Mutations in an antibody Fv modeled against an archaeal NifU family protein

The target is the SUF system NifU family Fe-S cluster assembly protein of Candidatus Woesearchaeota archaeon.

Target (residues unprefixed): MKTETIKESIDPNQIGEGPLTEEQQIYKENILDHYRNPHHKGTLSNATFTHTEHNPLCGDVITMHLMIKNNQITDVKFDGHGCTISQASASMLTDKLQEMTLDKIKKITRDEIMEMIGVPLGPVRSRCALLALRTVIKGLENLQ

Starting Fv (heavy chain H:, light chain L:, each numbered sequentially): VH: EVQLQQSGTVLARPGASVKMSCEASGYTFTKYRMHWVKQRPGQGLEWIGAINPENDLTSYIQKFKGKAKLTAVTSTTSVYMELSSLTNEDSAVYYCTLGENMGLLLYWGQGTLVTVSA VL: EIVLTQSPVTLSVTPGDSVSLSCRASRDVLKFLHWFQQTSHESPRLLIKYASLRVSGIPSRFSGSGSGTDFTLSINSVETEDFGMYFCQQHNYGTVTFGGGTKLEIK

Here is the predicted structure of the unmutated complex.
């Protein structure tokens, strides 16, 4: 059972809206770990595509580098700057994308990203969480 | 009152295919992923994969890619697993289990025994 | 790929003994590590979630600790219904893996 309705506070050390359940505290720690020790951060010199999106509300910038072979992801990196949520979400997404087919990537939902995050987010932070996925989707549209 | 009711014991020949079912009740079917786990007699638990009934997105561990196929039917709140090209290594109990938060396996079905004999 | 290594493989004890079961992960899984019990020919039962959070209805003699790569399930004063298999499970990194199990058996 999850707490889902609490708005994000201004406190820079607070991840998620309001008081967190014990389970949500674990997900907060996961977010902080992905922020501090990102998975697959960097660039790919031989990427099939490289695409950048930004969130004008908070200035976050995410670049995604995808290596695609036989309609399937074979490598992925992310780079950029931004808030804890956008960077952690990009890090988590690179894990999720490994070996995924392009058709399946297009089926990833907002709810799946929010579940990866695991803490309740307000509207502004939700846009941060979705930035990496949007970058991948827009990059795929440009490739085709 | 989450309940996962699995289909009955299957006896199959090598090379055949089998399709087993997991009927779910007591929760919003499309909100949670259904996972499948294999257990050979006297052996440990082996994760096969999962399906998200909302979008039919599947994931499998490498060993089961091409071996197992997961599908979901929202109208009957059921998930199916098909195993192909059966060998005696496929003789096992197969569990469906309800996943929370991307993989917390909270509720388990009773298991389906598959026996593959020559 | 995350490998979970459980030790010992078998642990033989007398009812009333206290025991610790180990699970080691090949990579950092933070606290995304869970413990299951499987007795007789029943379905696995979740005991401890997120390394240390006891599931409702699980007796207080079960406890879990650890984070990162090194995890322990403790059973204080083993009871006769506790004999069976114990598995650890992780779900960090997009897939689920299980440890090989520890058999808790009567001496």

All structures here are computed, and the effects on binding are estimates drawn from them that no experiment has tested.

1. The H:M102P variant is predicted to bind the target less well than the starting design. H:Met102, in CDR-H3, lies against Glu115 and hydrogen-bonds to it through the backbone. Proline may constrain the loop unfavorably, although the variant cannot be placed reliably enough to tell.

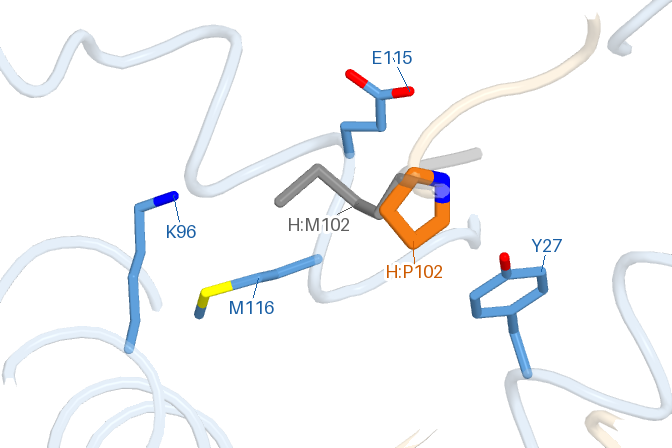
H:M102P overlaid on the earlier pose near Glu115 and Met116, with the old side chain gray, the new one orange and target residues blue. Here and below, any dashes link polar atoms that lie close in one sampled model; a bond that most other predictions lack is treated as absent in the text.

2. In the models, H:R33K/H:L57V/L:F32Y/L:Y50S seems to hurt binding severely. Originally, H:Arg33 (CDR-H1) forms salt bridges with Glu112 and Glu115, H:Leu57 (CDR-H2) rests on Lys104, and L:Phe32 (CDR-L1) and L:Tyr50 (CDR-L2) both cover Ile26 and Tyr27. Lysine offers fewer hydrogen bonds than arginine, and serine far less surface than tyrosine, but no dependable pose emerges and no mutation can be singled out.

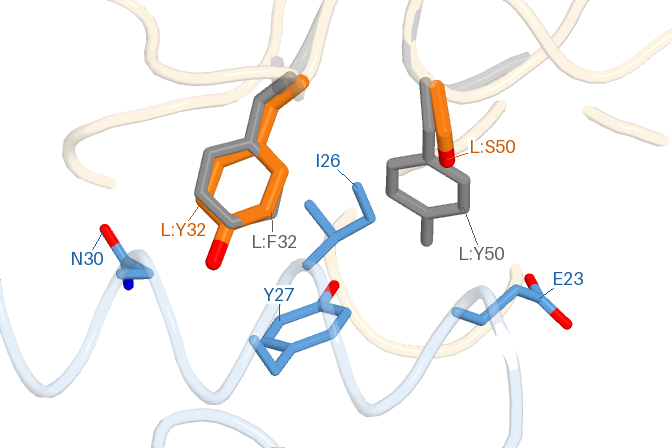
L:F32Y/L:Y50S overlaid on the earlier pose beside Glu23, Ile26, Tyr27 and Asn30.

3. In the H:L57K variant, the computed interaction with the target is greatly weakened. The binding geometry becomes uncertain. Because the leucine lies against Lys104, a likely cause is that a positive charge replaces nonpolar packing beside another positive charge.

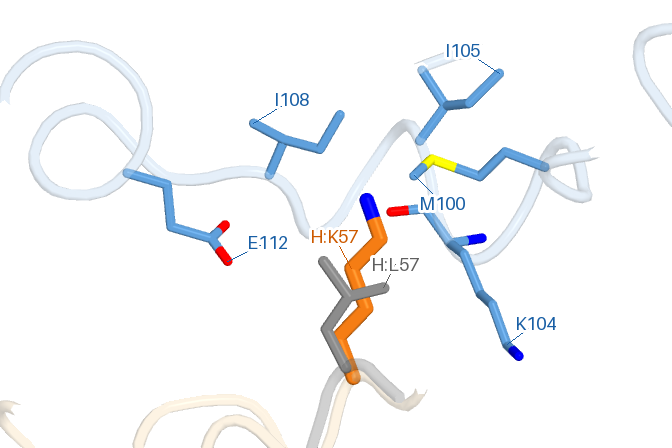
H:L57K overlaid on the earlier pose near Met100, Lys104 and Ile108.

4. With L:K31V/L:F32L, binding is expected to decrease relative to the running best. In CDR-L1, L:Lys31 touches Ile26, while L:Phe32 spans Ile26, Tyr27 and Asn30. The shorter replacements may cover this helix less fully, but their contacts are unresolved.

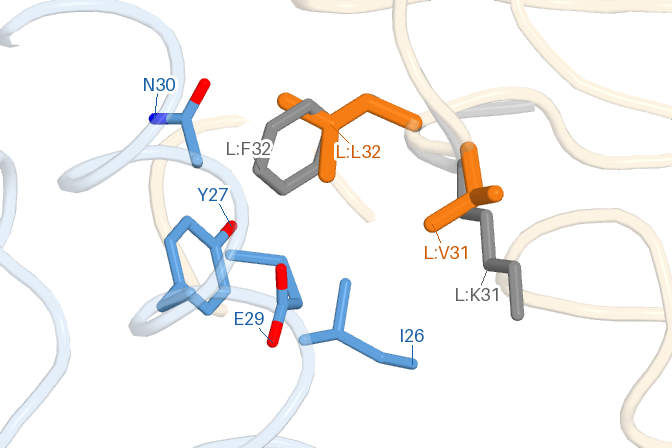
L:K31V/L:F32L beside Ile26, Tyr27 and Asn30.

5. The H:L57R/L:Y50F/L:L53N/L:Y93N variant is predicted to be a poorer binder than the running best. It puts a positive charge by Lys104 and removes the hydroxyl of L:Tyr50. It also substitutes small polar residues for L:Leu53 (CDR-L2), which contacts Glu22, and L:Tyr93 (CDR-L3), which contacts His39. With no trustworthy pose, these effects cannot be separated.

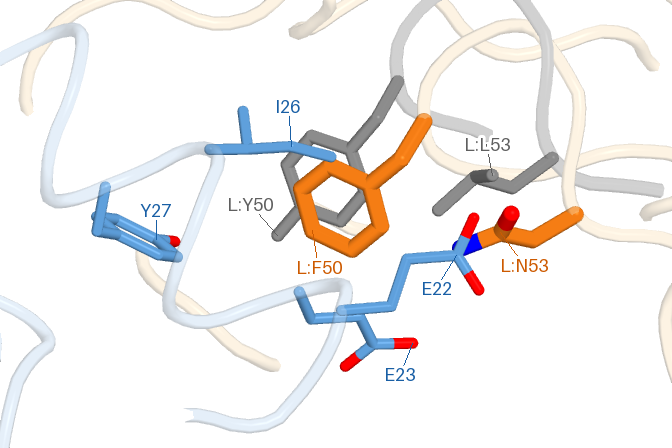
L:Y50F/L:L53N near Glu22, Glu23, Ile26 and Tyr27.

6. L:K31W/L:L53G appears to be very damaging to modeled binding. Tryptophan may crowd Ile26, where the flexible lysine fits, and glycine leaves no side chain to meet Glu22. Both explanations are tentative, since the complex is poorly defined.

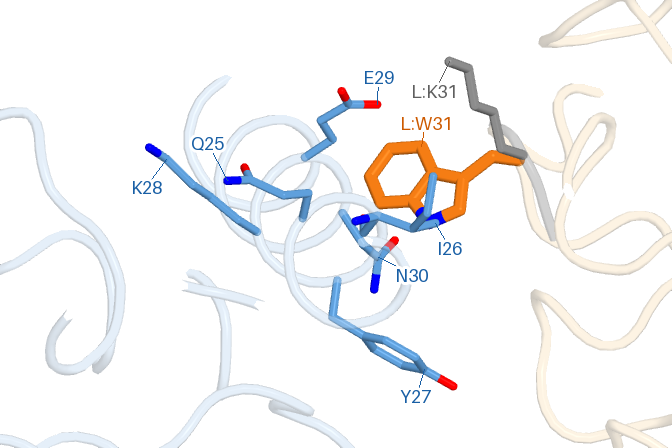
L:K31W overlaid on the earlier pose near Ile26, Glu29 and Asn30.

7. In the L:L53A variant, the predicted interaction is weakened. Although the pose is uncertain, this single mutation suggests that the contact with Glu22 needs more reach than a methyl group provides.

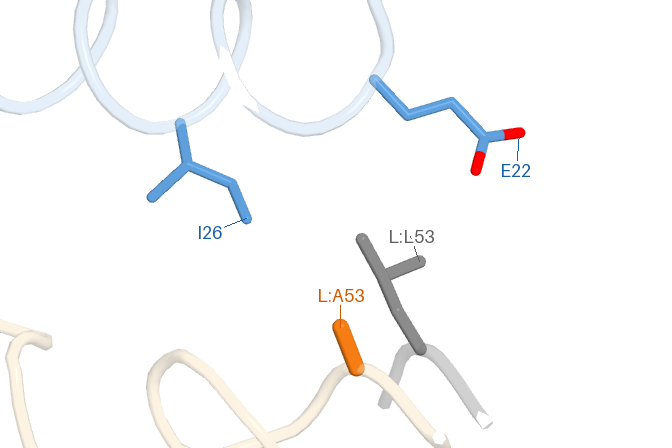
L:L53A near Glu22 and Ile26.

8. With H:N55D/L:L53I, binding is expected to fall below that of the running best. H:Asn55, in CDR-H2, hydrogen-bonds to Glu112 and the backbone of Lys107. Aspartate loses the amide donor and brings a negative charge toward Glu112, while isoleucine changes the shape presented to Glu22. Either could contribute, and the model does not settle on an arrangement.

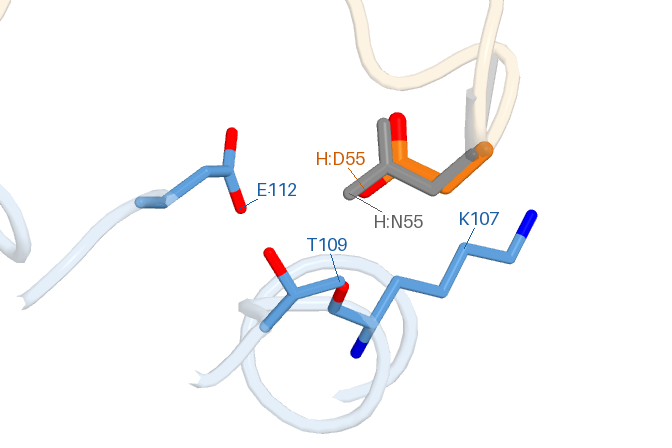
H:N55D overlaid on the earlier pose near Lys107, Thr109 and Glu112.

9. The L:F32V variant is predicted to bind far less well than the running best, which is still the starting design. No reliable placement is found. Valine is hydrophobic but probably too small to replace a ring that reaches Ile26, Tyr27 and Asn30 together.

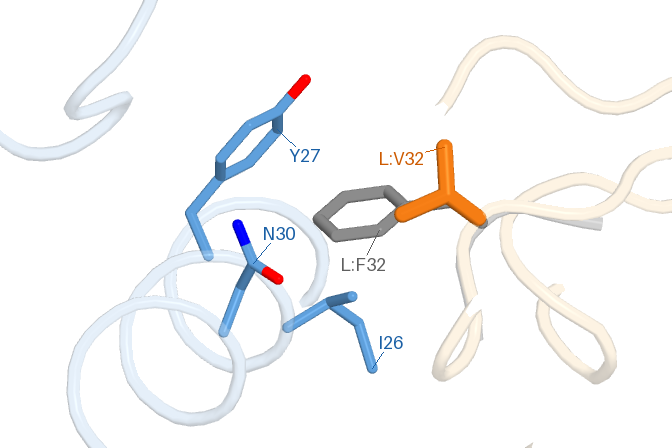
L:F32V facing Ile26, Tyr27 and Asn30.

10. H:L57I/L:L53M seems to help binding in the models. H:Ile57 keeps the contact with Lys104 and also reaches Ile108, while L:Met53 maintains the contact with Glu22. The backbone of H:Asp56 gains a hydrogen bond to Lys104, and L:Tyr93 now meets Met116. Fuller nonpolar packing may explain the gain, though neither mutation is isolated. Both are carried forward in the new running best.

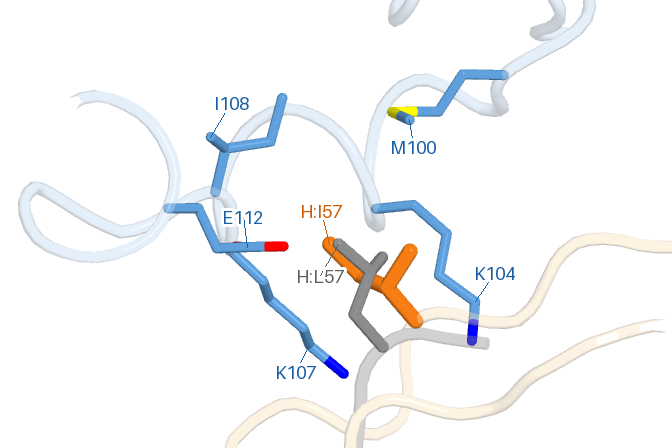
H:L57I near Lys104, Lys107 and Ile108.

11. In the H:E54Q/H:T58P/H:N101Y/L:K31N variant, the modeled interaction is much weaker. Glutamine removes the negative charge of H:Glu54 near Asp111, but the pose shifts and none of the new residues holds a lasting contact. H:Asn101 (CDR-H3) had hydrogen-bonded to Glu23, Tyr27 and Glu115, L:Lys31 had touched Ile26, and H:Thr58 had grazed Lys104. The H:Asp56–Lys104 hydrogen bond, H:Ile57–Ile108 packing and framework H:Lys65–Glu99 salt bridge also disappear, probably outweighing any relief of repulsion.

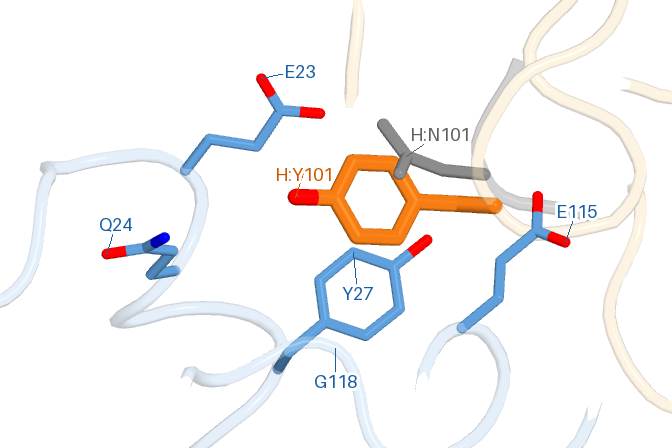
H:N101Y near Glu23, Tyr27 and Glu115.

12. With L:N92K, binding is expected to increase greatly over the running best. L:Asn92, in CDR-L3, has no persistent target contact, whereas lysine forms a salt bridge with Asp33 and a hydrogen bond with Asn30. Its length and charge appear well matched to this acidic spot on the helix. Neighboring L:Tyr93 moves from Met116 back to His39. The mutation is retained.

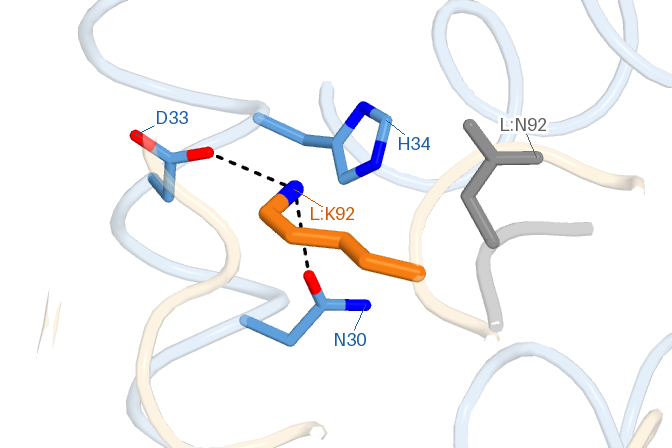
L:N92K beside Asn30, Asp33 and His34.

13. The H:N52F/H:D56Q/L:L30I/L:Y50H variant is predicted to be a much poorer binder than the running best. In CDR-H2, phenylalanine merely lies against Glu112, to which H:Asn52 hydrogen-bonds, and H:Gln56 loses the backbone bond to Lys104. L:His50 still bonds to Glu23 but gives up the tyrosine's hydrogen bond and packing with Tyr27. L:Ile30 (CDR-L1) extends its contacts from Asn30 to Glu29 and Asp33, while L:Asp28 comes close to the like-charged Asp33. The added packing apparently cannot offset the polar losses.

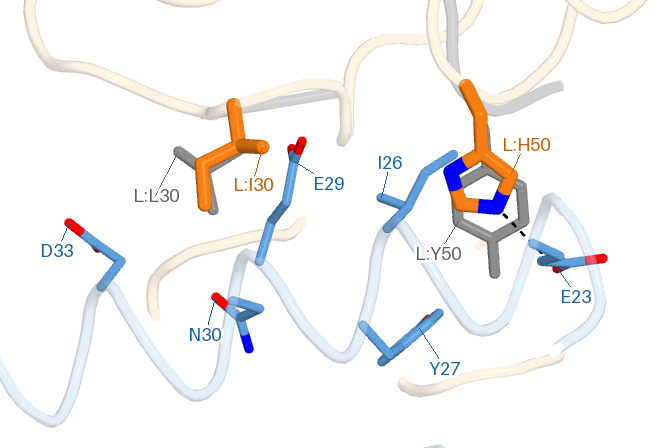
L:L30I/L:Y50H near Glu23, Tyr27, Asn30 and Asp33.

14. H:I57V/L:L30S/L:F32Y/L:Y93N seems to hurt computed binding badly. H:Val57 no longer reaches Ile108, L:Ser30 only brushes Asn30, and L:Asn93 contacts Asp95 instead of His39. L:Tyr32 keeps the ring's packing and adds a hydrogen bond to Asn30, and H:Thr58 and L:Met53 gain contacts with Lys104 and Glu23, respectively. However, L:Lys92 loses its bonds to Asn30 and Asp33, and L:Asp28 approaches Asp33. Disruption of that charge pairing plausibly accounts for much of the decline.

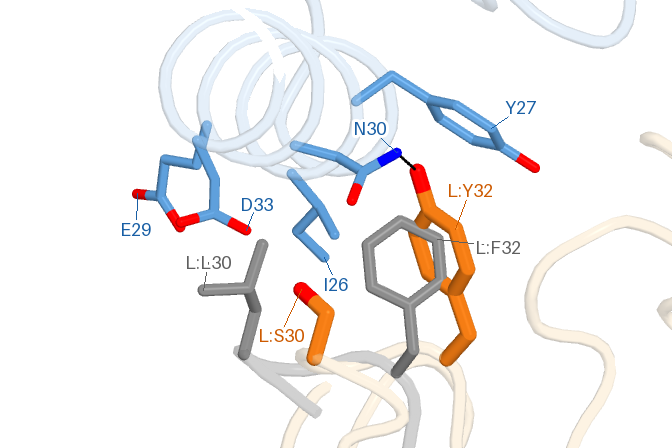
L:L30S/L:F32Y near Tyr27, Asn30 and Asp33.

15. In the H:D56P/H:I57L/L:L30V/L:F32R variant, the predicted interaction is sharply weakened. Proline constrains the backbone that bonds to Lys104, and leucine restores the side chain that did not reach Ile108. Valine shortens the residue facing Asn30, and arginine replaces the ring over Ile26 and Tyr27. The complex is too uncertain to apportion the loss.

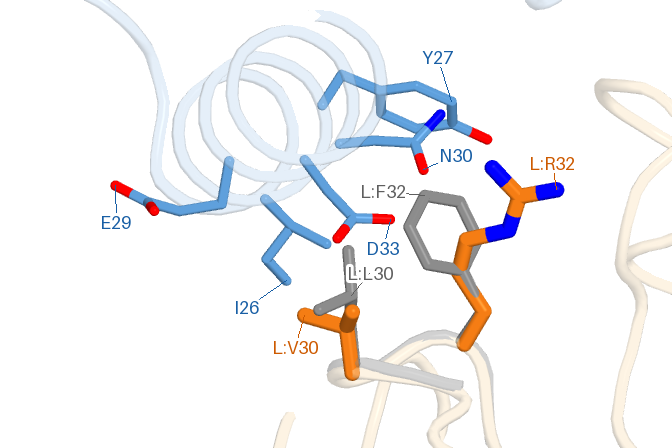
L:L30V/L:F32R overlaid on the earlier pose near Ile26, Tyr27 and Asn30.

16. With L:K31Y/L:F32M/L:Y50M/L:Y93H, binding is expected to decrease from the running best. L:Tyr31 maintains contact with Ile26, but L:Met32 loses it. L:Met50 preserves the tyrosine's packing without its hydrogen bonds to Glu23 and Tyr27, and L:His93 scarcely meets His39. L:His91 gains a hydrogen bond to Tyr27, yet the methionines seem to be incomplete substitutes for the rings.

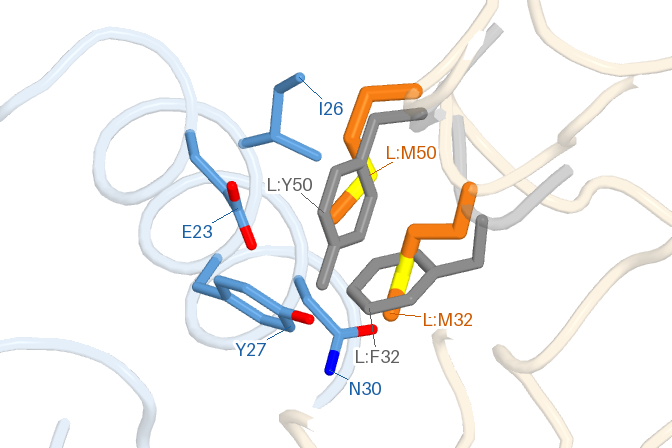
L:F32M/L:Y50M facing Glu23, Ile26, Tyr27 and Asn30.

17. The H:G99A/H:N101K/H:M102L/L:Y93G variant is predicted to be a better binder than the running best. In CDR-H3, H:Lys101 replaces a hydrogen bond to Glu23 with a salt bridge and still lies against Tyr27, while H:Leu102 contacts Met116 as well as Glu115. The backbone hydrogen bonds of both positions are lost. H:Ala99, like the glycine, stays clear of the target, and L:Gly93 gives up His39. The new charge pair and packing may outweigh these losses, though no mutation is isolated. All four are kept.

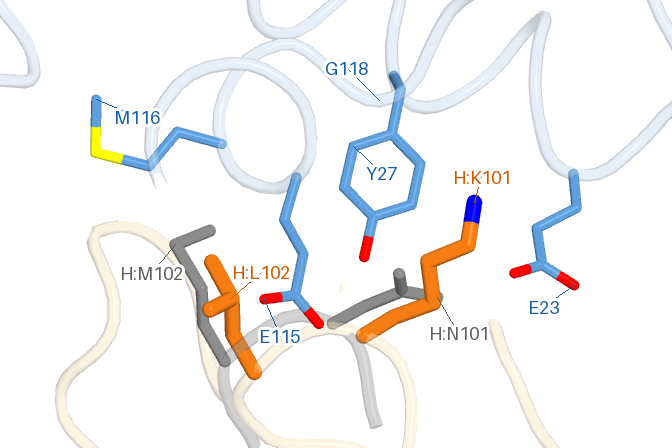
H:N101K/H:M102L near Glu23, Tyr27, Glu115 and Met116.

The best design overall is variant 17, which differs from the start by H:L57I/H:G99A/H:N101K/H:M102L/L:L53M/L:N92K/L:Y93G. It has a confidently modeled interface and is predicted to bind far better than the starting Fv.

Final Fv: VH: EVQLQQSGTVLARPGASVKMSCEASGYTFTKYRMHWVKQRPGQGLEWIGAINPENDITSYIQKFKGKAKLTAVTSTTSVYMELSSLTNEDSAVYYCTLAEKLGLLLYWGQGTLVTVSA VL: EIVLTQSPVTLSVTPGDSVSLSCRASRDVLKFLHWFQQTSHESPRLLIKYASMRVSGIPSRFSGSGSGTDFTLSINSVETEDFGMYFCQQHKGGTVTFGGGTKLEIK

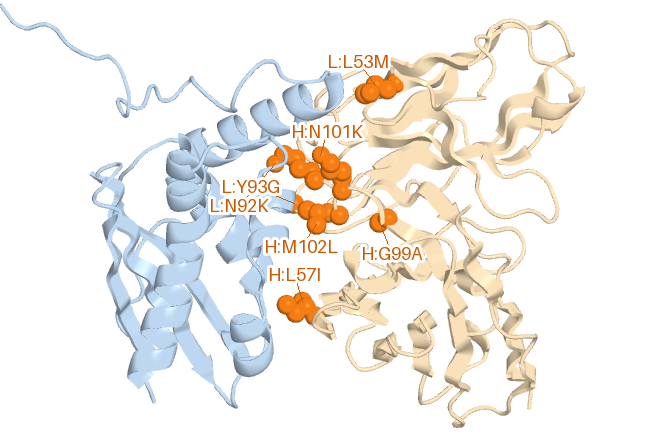
The final complex, with the target pale blue, the binder pale orange and side chains that differ from the start as orange spheres.

The predictions favor a binder that meets this target's helical acidic residues with long, positive side chains. The clearest case is L:Lys92 at Asp33, joined by H:Lys101 at Glu23 and H:Arg33 at Glu112 and Glu115. H:Lys65 pairs with Glu99 in a loop, and the neutral amides of H:Asn52 and H:Asn55 supply hydrogen bonds to Glu112.

Over Ile26 and Tyr27, the models prefer aromatic rings: phenylalanine at L:32 and tyrosine, with its hydrogen-bonding hydroxyl, at L:50. Sizable nonpolar residues suit H:57 against Lys104 and Ile108, H:102 against Glu115 and Met116, and L:53 against Glu22. The His39 contact of L:93 appears dispensable.

The predictions disfavor positive charge at H:57, small side chains at L:32 or L:53, and proline at H:102. Variants that bring negative charge toward Glu112 or Asp33, or that break the L:Lys92 salt bridge, also fare worse, although that evidence comes from combined mutations.